Mutations in a nanobody designed against a Bacillales cytosolic protein

The target was a cytosolic protein from Bacillales: MERMSFLDVKDLLRTFGIFIYTGDAIADCELMEDELKELHQAGLIPDQDLYRFALLTIRKRISDIKQNRRFTR

The starting nanobody, numbered sequentially along its chain, was: EVQLLESGGGEVQPGGSLRLSCAASGFTFSLSLMSWYRQAPGKQREWVSTILNSRIKTYAESVKGRFTISRDNAKNTLYLQMSSLRAEDTAVYYCAAIVVDDDGEYVYLYWGQGTLVTVKP

The predicted pose of the binder on its target:
């Protein structure tokens, strides 16, 4: 599997009709993570690699945003 | 109505190749997560492969390096190229689609009727 981008993760969630807009980038990512976990638990993403790479991509995004906020305070 | 029709199954010798097709209609194919599953005689249905797009394709460990999933959105068709076939690959192969209704409120999982692949001993 090629590397997943954040856009690929959004596209994956869109295939399930999931669109997340709260106005807070960290909150959006946390909701995306929750939705991804629920889909996996429901058996709708049976592939462990797809789930794992999507989850890691979201977590990296959160980490990058938190790093940036820390430096800009 | 959603329809998925698999074809391309048949008998093949060990080490041989087959290409499965799944013709899709009744939904927006390009927006759907598409998968192949298989069910061997006396076994539960197992996941084989999933495709999101031309870059994001995943495979069960048992078929990695031997099977290739692809899709042609212009033809509304999903493919599974199978190579280096083994007796344990003998199964009915099913196309599966994740489809969201027009309102985006409900998610449906649709299955085709299946196509039989037999790898001779």
């Amino acid at each position: 599997m090629e590397r997943m981008s954040f856009l690929d993760v959004k596209d994956l969630l869109r295939t399930f009709g999931i669109f997340i807009y709260t106005g807070d980038a960290i909150a959006d990512c946390e909701l995306m993570e929750d939705e991804l976990k629920e889909l996996h638990q429901a058996g709708l993403i049976p592939d462990q690699d797809l789930y794992r790479f999507a989850l890691l991509t979201i977590r990296k995004r959160i980490s990058d945003i938190k790093q940036n906020r820390r430096f800009t305070r | 109505e959603v329809q998925l029709l698999e074809s391309g199954g048949g008998e093949v010798q060990p080490g041989g190749s087959l290409r499965l097709s799944c013709a899709a209609s009744g939904f927006t194919f390009s927006l759907s997560l598409m998968s192949w599953y298989r069910q061997a005689p006396g076994k539960q249905r197992e996941w084989v492969s999933t495709i999101l797009n031309s870059r994001i394709k995943t495979y069960a460990e048992s078929v990695k390096g031997r099977f290739t999933i692809s899709r042609d959105n212009a033809k509304n068709t999903l493919y599974l190229q199978m190579s280096s076939l083994r007796a344990e690959d003998t199964a009915v192969y099913y196309c599966a689609a994740i489809v969201v209704d027009d309102d985006g409120e409900y998610v449906y999982l649709y299955w085709g009727q299946g196509t039989l692949v037999t790898v001779k001993p």

All structures and binding effects here were model predictions, and experiments might show otherwise.

The first variant changed asparagine 53 to leucine in CDR2, where the asparagine hydrogen-bonded to target Asp8. As a result, predicted affinity fell sharply. No reliable binding pose emerged, probably because leucine cannot donate a hydrogen bond to the aspartate.

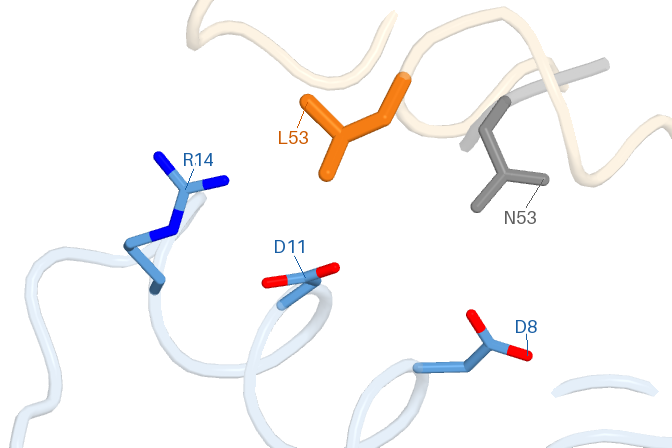
Asparagine 53 to leucine near target Asp8, Asp11 and Arg14, with the old side chain gray, the new one orange and the target blue. In every panel, a dashed line is a polar contact in that particular model; the discussion ignores those that don't recur across predictions.

The next variant combined threonine 50 to serine, arginine 55 to asparagine and lysine 57 to methionine in CDR2 with valine 100 to asparagine in CDR3. Thr50 and Lys57 grazed target Leu50 and Met1, respectively. Arg55 lay against target Glu2 and formed a salt bridge with Asp8, while Val100 met target Phe16 and Gly17. The computed binding verdict was strongly unfavorable. The nanobody could not be placed with confidence, perhaps because the salt bridge was gone, though no mutation was isolated.

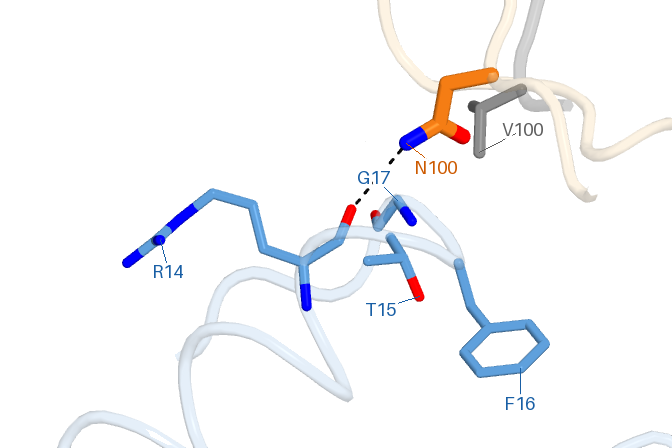
Valine 100 to asparagine beside target Thr15, Phe16 and Gly17.

Leucine 33 to isoleucine altered a CDR1 residue resting on target Leu12, Thr15 and Phe16. It seemed to diminish predicted affinity greatly, and left no dependable pose. Since the two side chains are similar in size and hydrophobicity, the likely cause was shape, as isoleucine branches closer to the backbone.

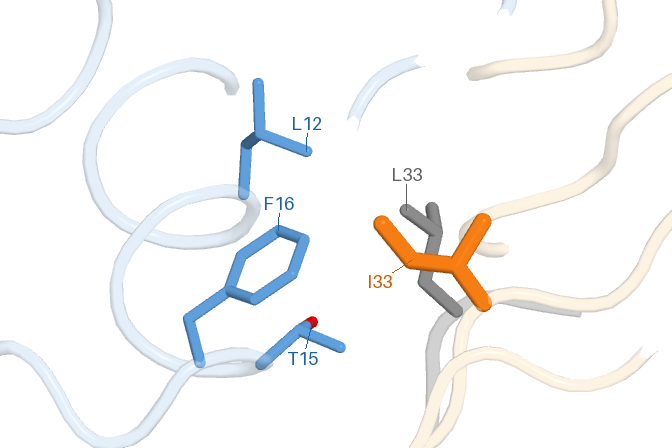
Leucine 33 to isoleucine with target Leu12, Thr15 and Phe16.

Isoleucine 98 to aspartate changed a CDR3 contact with target Phe16. The substitution severely reduced modelled affinity. Asp98 still met the ring, but the pose shifted, separating binder Leu33 from target Thr15 and loosening binder Arg55 from target Glu2. Burying a charge against a hydrophobic surface was probably costly.

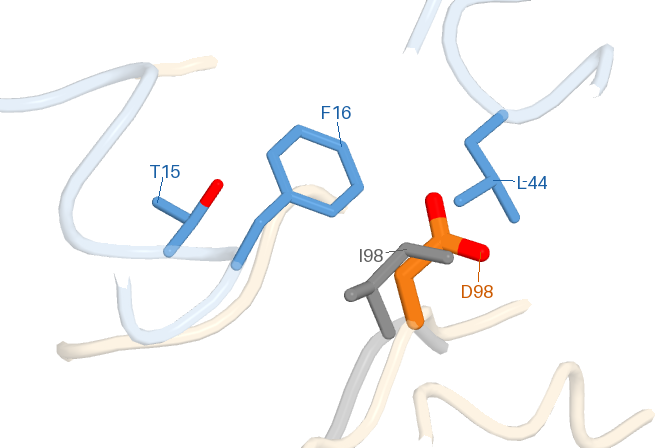
Isoleucine 98 to aspartate with target Thr15, Phe16 and Leu44.

Serine 32 to lysine lengthened a CDR1 residue that only brushed target Thr15. Following this mutation, the complex was predicted to be less stable. Lysine made the same marginal contact, so the contacts did not explain the loss.

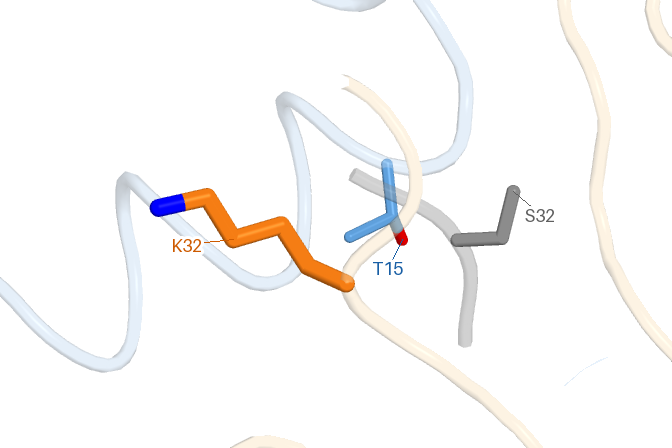
Serine 32 to lysine near target Thr15.

Another variant joined leucine 31 to aspartate and serine 32 to glutamine in CDR1 with isoleucine 98 to leucine and leucine 109 to threonine in CDR3. Leu31 and Ser32 skimmed target Thr15, Ile98 sat on target Phe16, and Leu109 had no consistent partner. With these mutations, expected affinity decreased. Yet Asp31 formed a salt bridge with target Arg14, Leu98 added target Leu44, and binder Thr50 reached target Pro46. These gains left the decline unexplained.

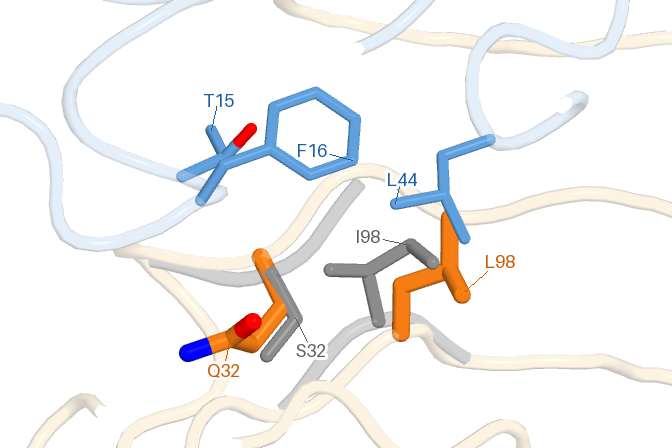
Isoleucine 98 to leucine and serine 32 to glutamine with target Thr15, Phe16 and Leu44.

Leucine 31 to threonine, leucine 52 to serine, valine 100 to aspartate and valine 107 to isoleucine together spanned all three CDRs. Leu31 grazed target Thr15, Leu52 covered target Leu12, and both valines touched target Phe16, with Val100 also meeting Gly17. For this set, the predicted verdict on binding was very unfavorable. No convincing pose was found, plausibly because polar groups at 52 and 100 replaced hydrophobic contacts.

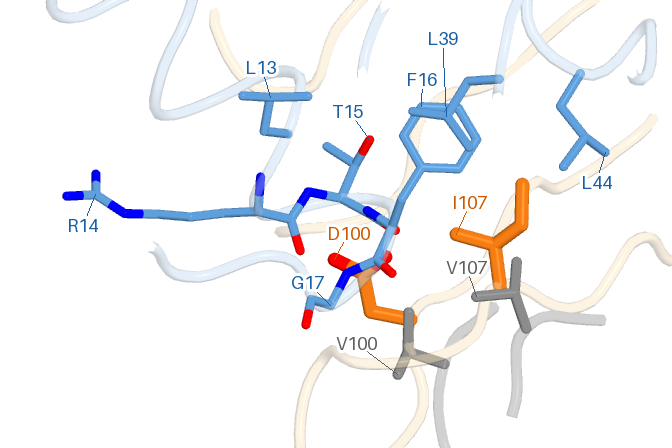
Valine 107 to isoleucine and valine 100 to aspartate, overlaid on the baseline pose near target Phe16, Gly17 and Leu44.

Asparagine 53 to histidine and arginine 55 to aspartate were then combined with valine 100 to tyrosine and valine 107 to tyrosine. The original CDR2 pair held target Asp8, and the CDR3 valines lay against target Phe16. The combination appeared to weaken computed affinity drastically, and the pose became uncertain. Repulsion between binder Asp55 and target Asp8, or crowding by the tyrosines, could have contributed.

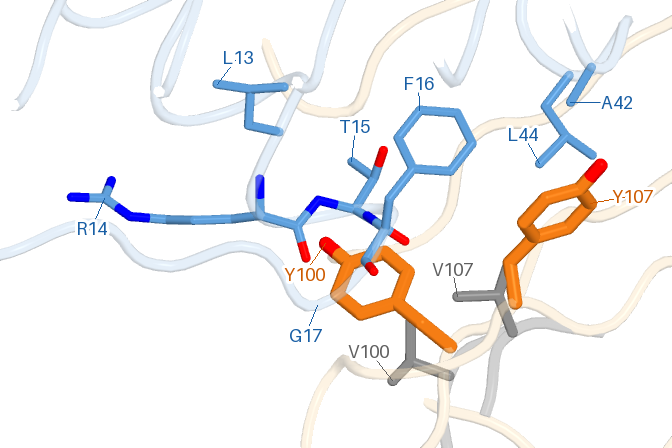
Valines 100 and 107 to tyrosine, overlaid on the baseline pose near target Phe16, Gly17 and Leu44.

Lysine 57 to phenylalanine replaced a CDR2 residue that scarcely reached target Met1. The substitution enhanced predicted affinity, and this variant succeeded the starting design as the baseline. The ring settled against Met1, presumably offering the methionine a better nonpolar surface than lysine had.

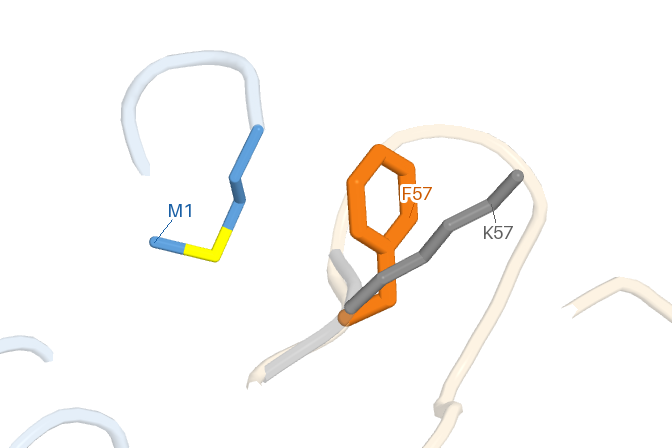
Lysine 57 to phenylalanine beside target Met1.

Threonine 50 to valine, isoleucine 56 to leucine, isoleucine 98 to histidine and valine 107 to tyrosine were added to that baseline. In CDR2, Thr50 brushed target Leu50, and Ile56 contacted target Met1, Met4 and Asp8. Both CDR3 residues rested on target Phe16. Following these mutations, the modelled complex was far less stable. It had no trustworthy pose, possibly because packing was disturbed in both loops.

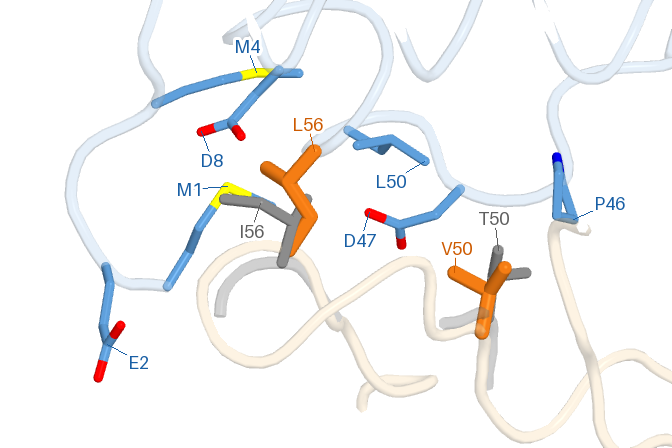
Isoleucine 56 to leucine and threonine 50 to valine with target Met1, Met4, Asp8, Asp47 and Leu50.

Serine 35 to tyrosine enlarged a CDR1 residue with no persistent target contact. As a result, predicted affinity increased, and Tyr35 joined Phe57 in the baseline. The tyrosine hydrogen-bonded to the backbone of target Leu44 and leaned on Pro46, apparently spanning a gap too wide for serine.

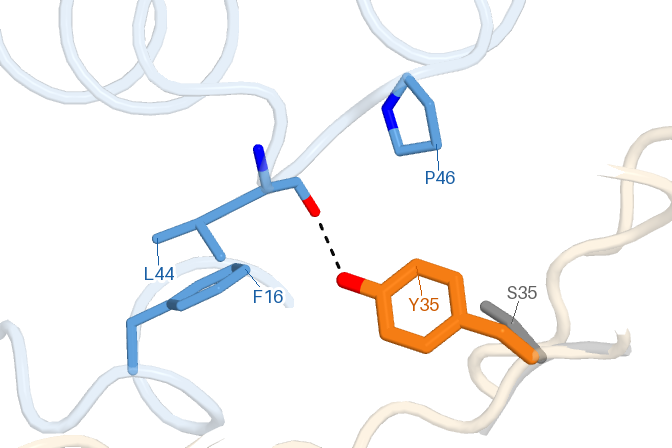
Serine 35 to tyrosine with target Phe16, Leu44 and Pro46.

Arginine 55 to phenylalanine changed the CDR2 residue that paired with target Asp8, lay along target Glu2 and now shared a backbone hydrogen bond with that glutamate. The computed binding verdict was unfavorable. Phe55 hardly touched Glu2, and packing against target Met1 passed from binder Phe57 to Thr58. An uncharged ring was probably a poor match for this acidic patch.

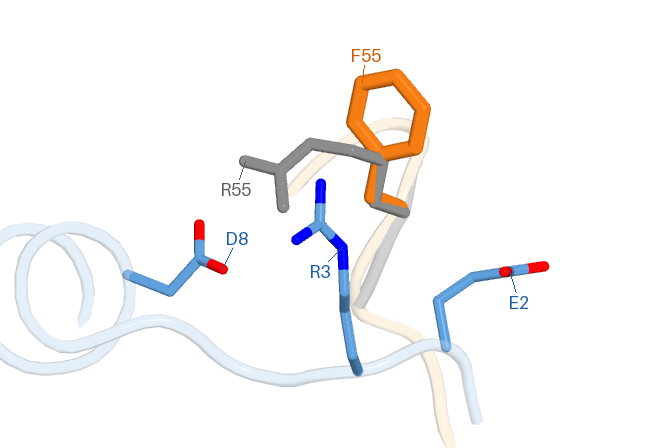
Arginine 55 to phenylalanine with target Glu2, Arg3 and Asp8.

The next variant returned phenylalanine 57 to lysine and changed threonine 58 to asparagine in CDR2, along with valine 100 to alanine and tyrosine 106 to serine in CDR3. Phe57 had covered target Met1, while Thr58 hydrogen-bonded to target Asp47 and touched Leu50. Val100 met target Phe16 and Gly17, and Tyr106 had no regular partner. The set seemed to enhance predicted affinity, and all four mutations entered the baseline.

Asn58 contacted target Met1 and hydrogen-bonded to both Asp47 and Asp49. Binder Thr50 gained a hydrogen bond to target Asp47, and framework Tyr37 reached target Pro46. Meanwhile, Lys57 and Ala100 made only glancing contacts, and Arg55 lost its backbone bond to target Glu2. The richer polar network may have outweighed those losses, though no single mutation could be credited.

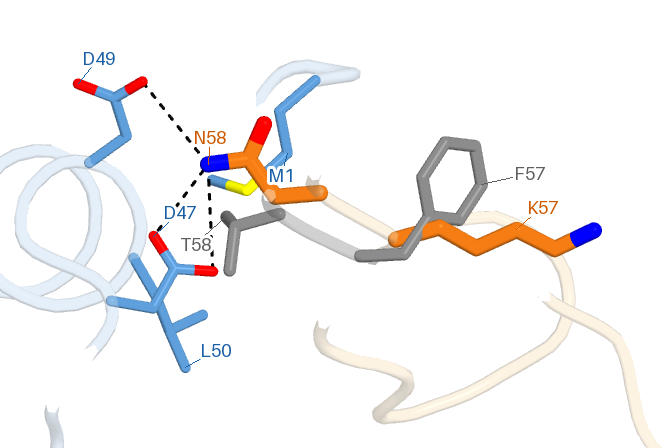
Threonine 58 to asparagine and phenylalanine 57 to lysine with target Met1, Asp47, Asp49 and Leu50.

Leucine 31 to serine shortened a CDR1 residue in faint contact with target Thr15. The substitution was roughly neutral for modelled affinity and was not carried forward. Serine touched Thr15 just as lightly, suggesting that neither side chain contributed much.

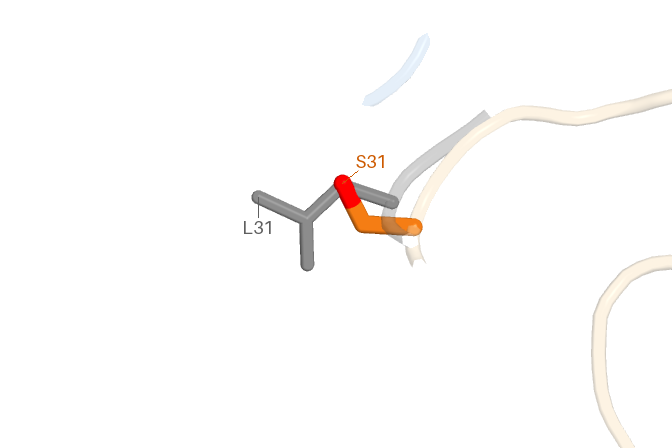
Leucine 31 to serine, with no target residue close enough to draw.

Isoleucine 98 to asparagine altered a CDR3 residue that by now touched both target Phe16 and Leu44. Following the mutation, the complex was predicted to be much less stable. Asn98 kept only Phe16, although binder Leu33 gained target Leu50. Together with the aspartate result, this suggested that polarity suited the site poorly even without a charge.

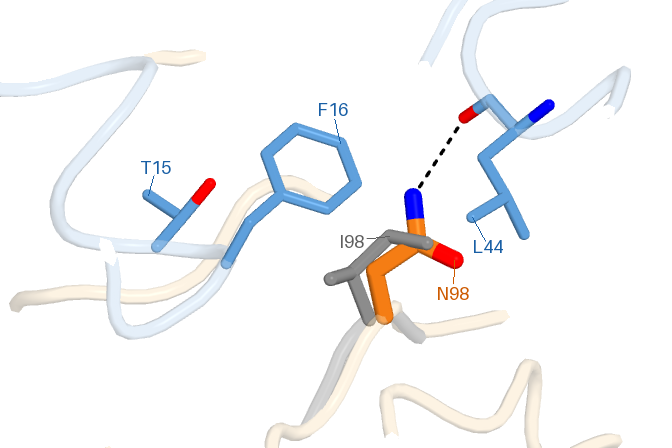
Isoleucine 98 to asparagine with target Thr15, Phe16 and Leu44.

Threonine 50 to valine changed a CDR2 residue that now sat against target Asp47 and hydrogen-bonded to it. As a result, expected affinity dropped steeply. Valine touched target Asp47 and Leu50 without the hydrogen bond, and binder Tyr37, Ile56 and Ile98 lost target Pro46, Glu2 and Leu44, respectively. Because valine nearly matches threonine in shape, the missing hydroxyl was the likely cause.

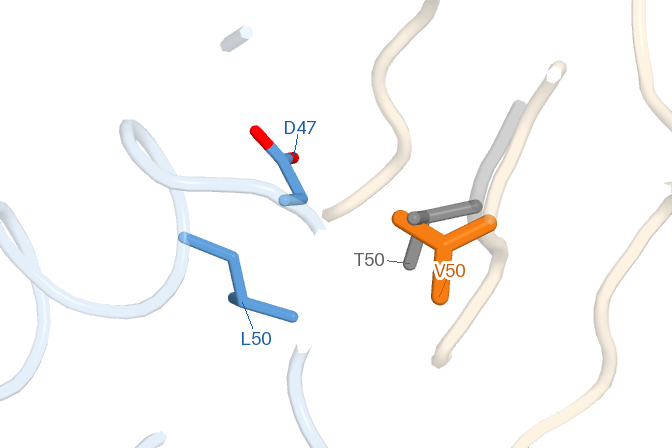
Threonine 50 to valine with target Asp47 and Leu50.

The best design carried serine 35 to tyrosine, threonine 58 to asparagine, valine 100 to alanine and tyrosine 106 to serine. It had a confidently modelled interface and was predicted to bind far better than the starting nanobody. Its sequence was: EVQLLESGGGEVQPGGSLRLSCAASGFTFSLSLMYWYRQAPGKQREWVSTILNSRIKNYAESVKGRFTISRDNAKNTLYLQMSSLRAEDTAVYYCAAIVADDDGESVYLYWGQGTLVTVKP

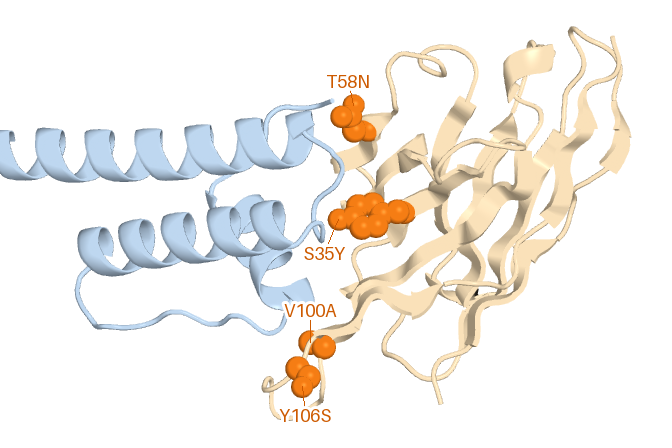
The final complex, with the target pale blue, the nanobody pale orange and side chains that differ from the start as orange spheres.

Overall, the predictions favored a binder that covered target Leu12, Phe16 and Leu44 with aliphatic side chains, here Leu33, Leu52, Ile98 and Val107. Around target Pro46 they favored aromatics, with binder Tyr35 reaching the target backbone alongside Tyr37 and Trp47. The target's acidic residues were best met by hydrogen-bond donors and positive charge: binder Asn53 and Arg55 at Asp8, Thr50 at Asp47, and Asn58 at both Asp47 and Asp49. Binder Ile56 added packing near the target's N terminus.

The predictions disfavored polar residues at binder position 98, nonpolar replacements at 50, 53 and 55, lysine at 32, and even the modest change to isoleucine at 33. Smaller side chains were tolerated in some cases, namely serine at 31 and, within a combined variant, alanine at 100 and serine at 106.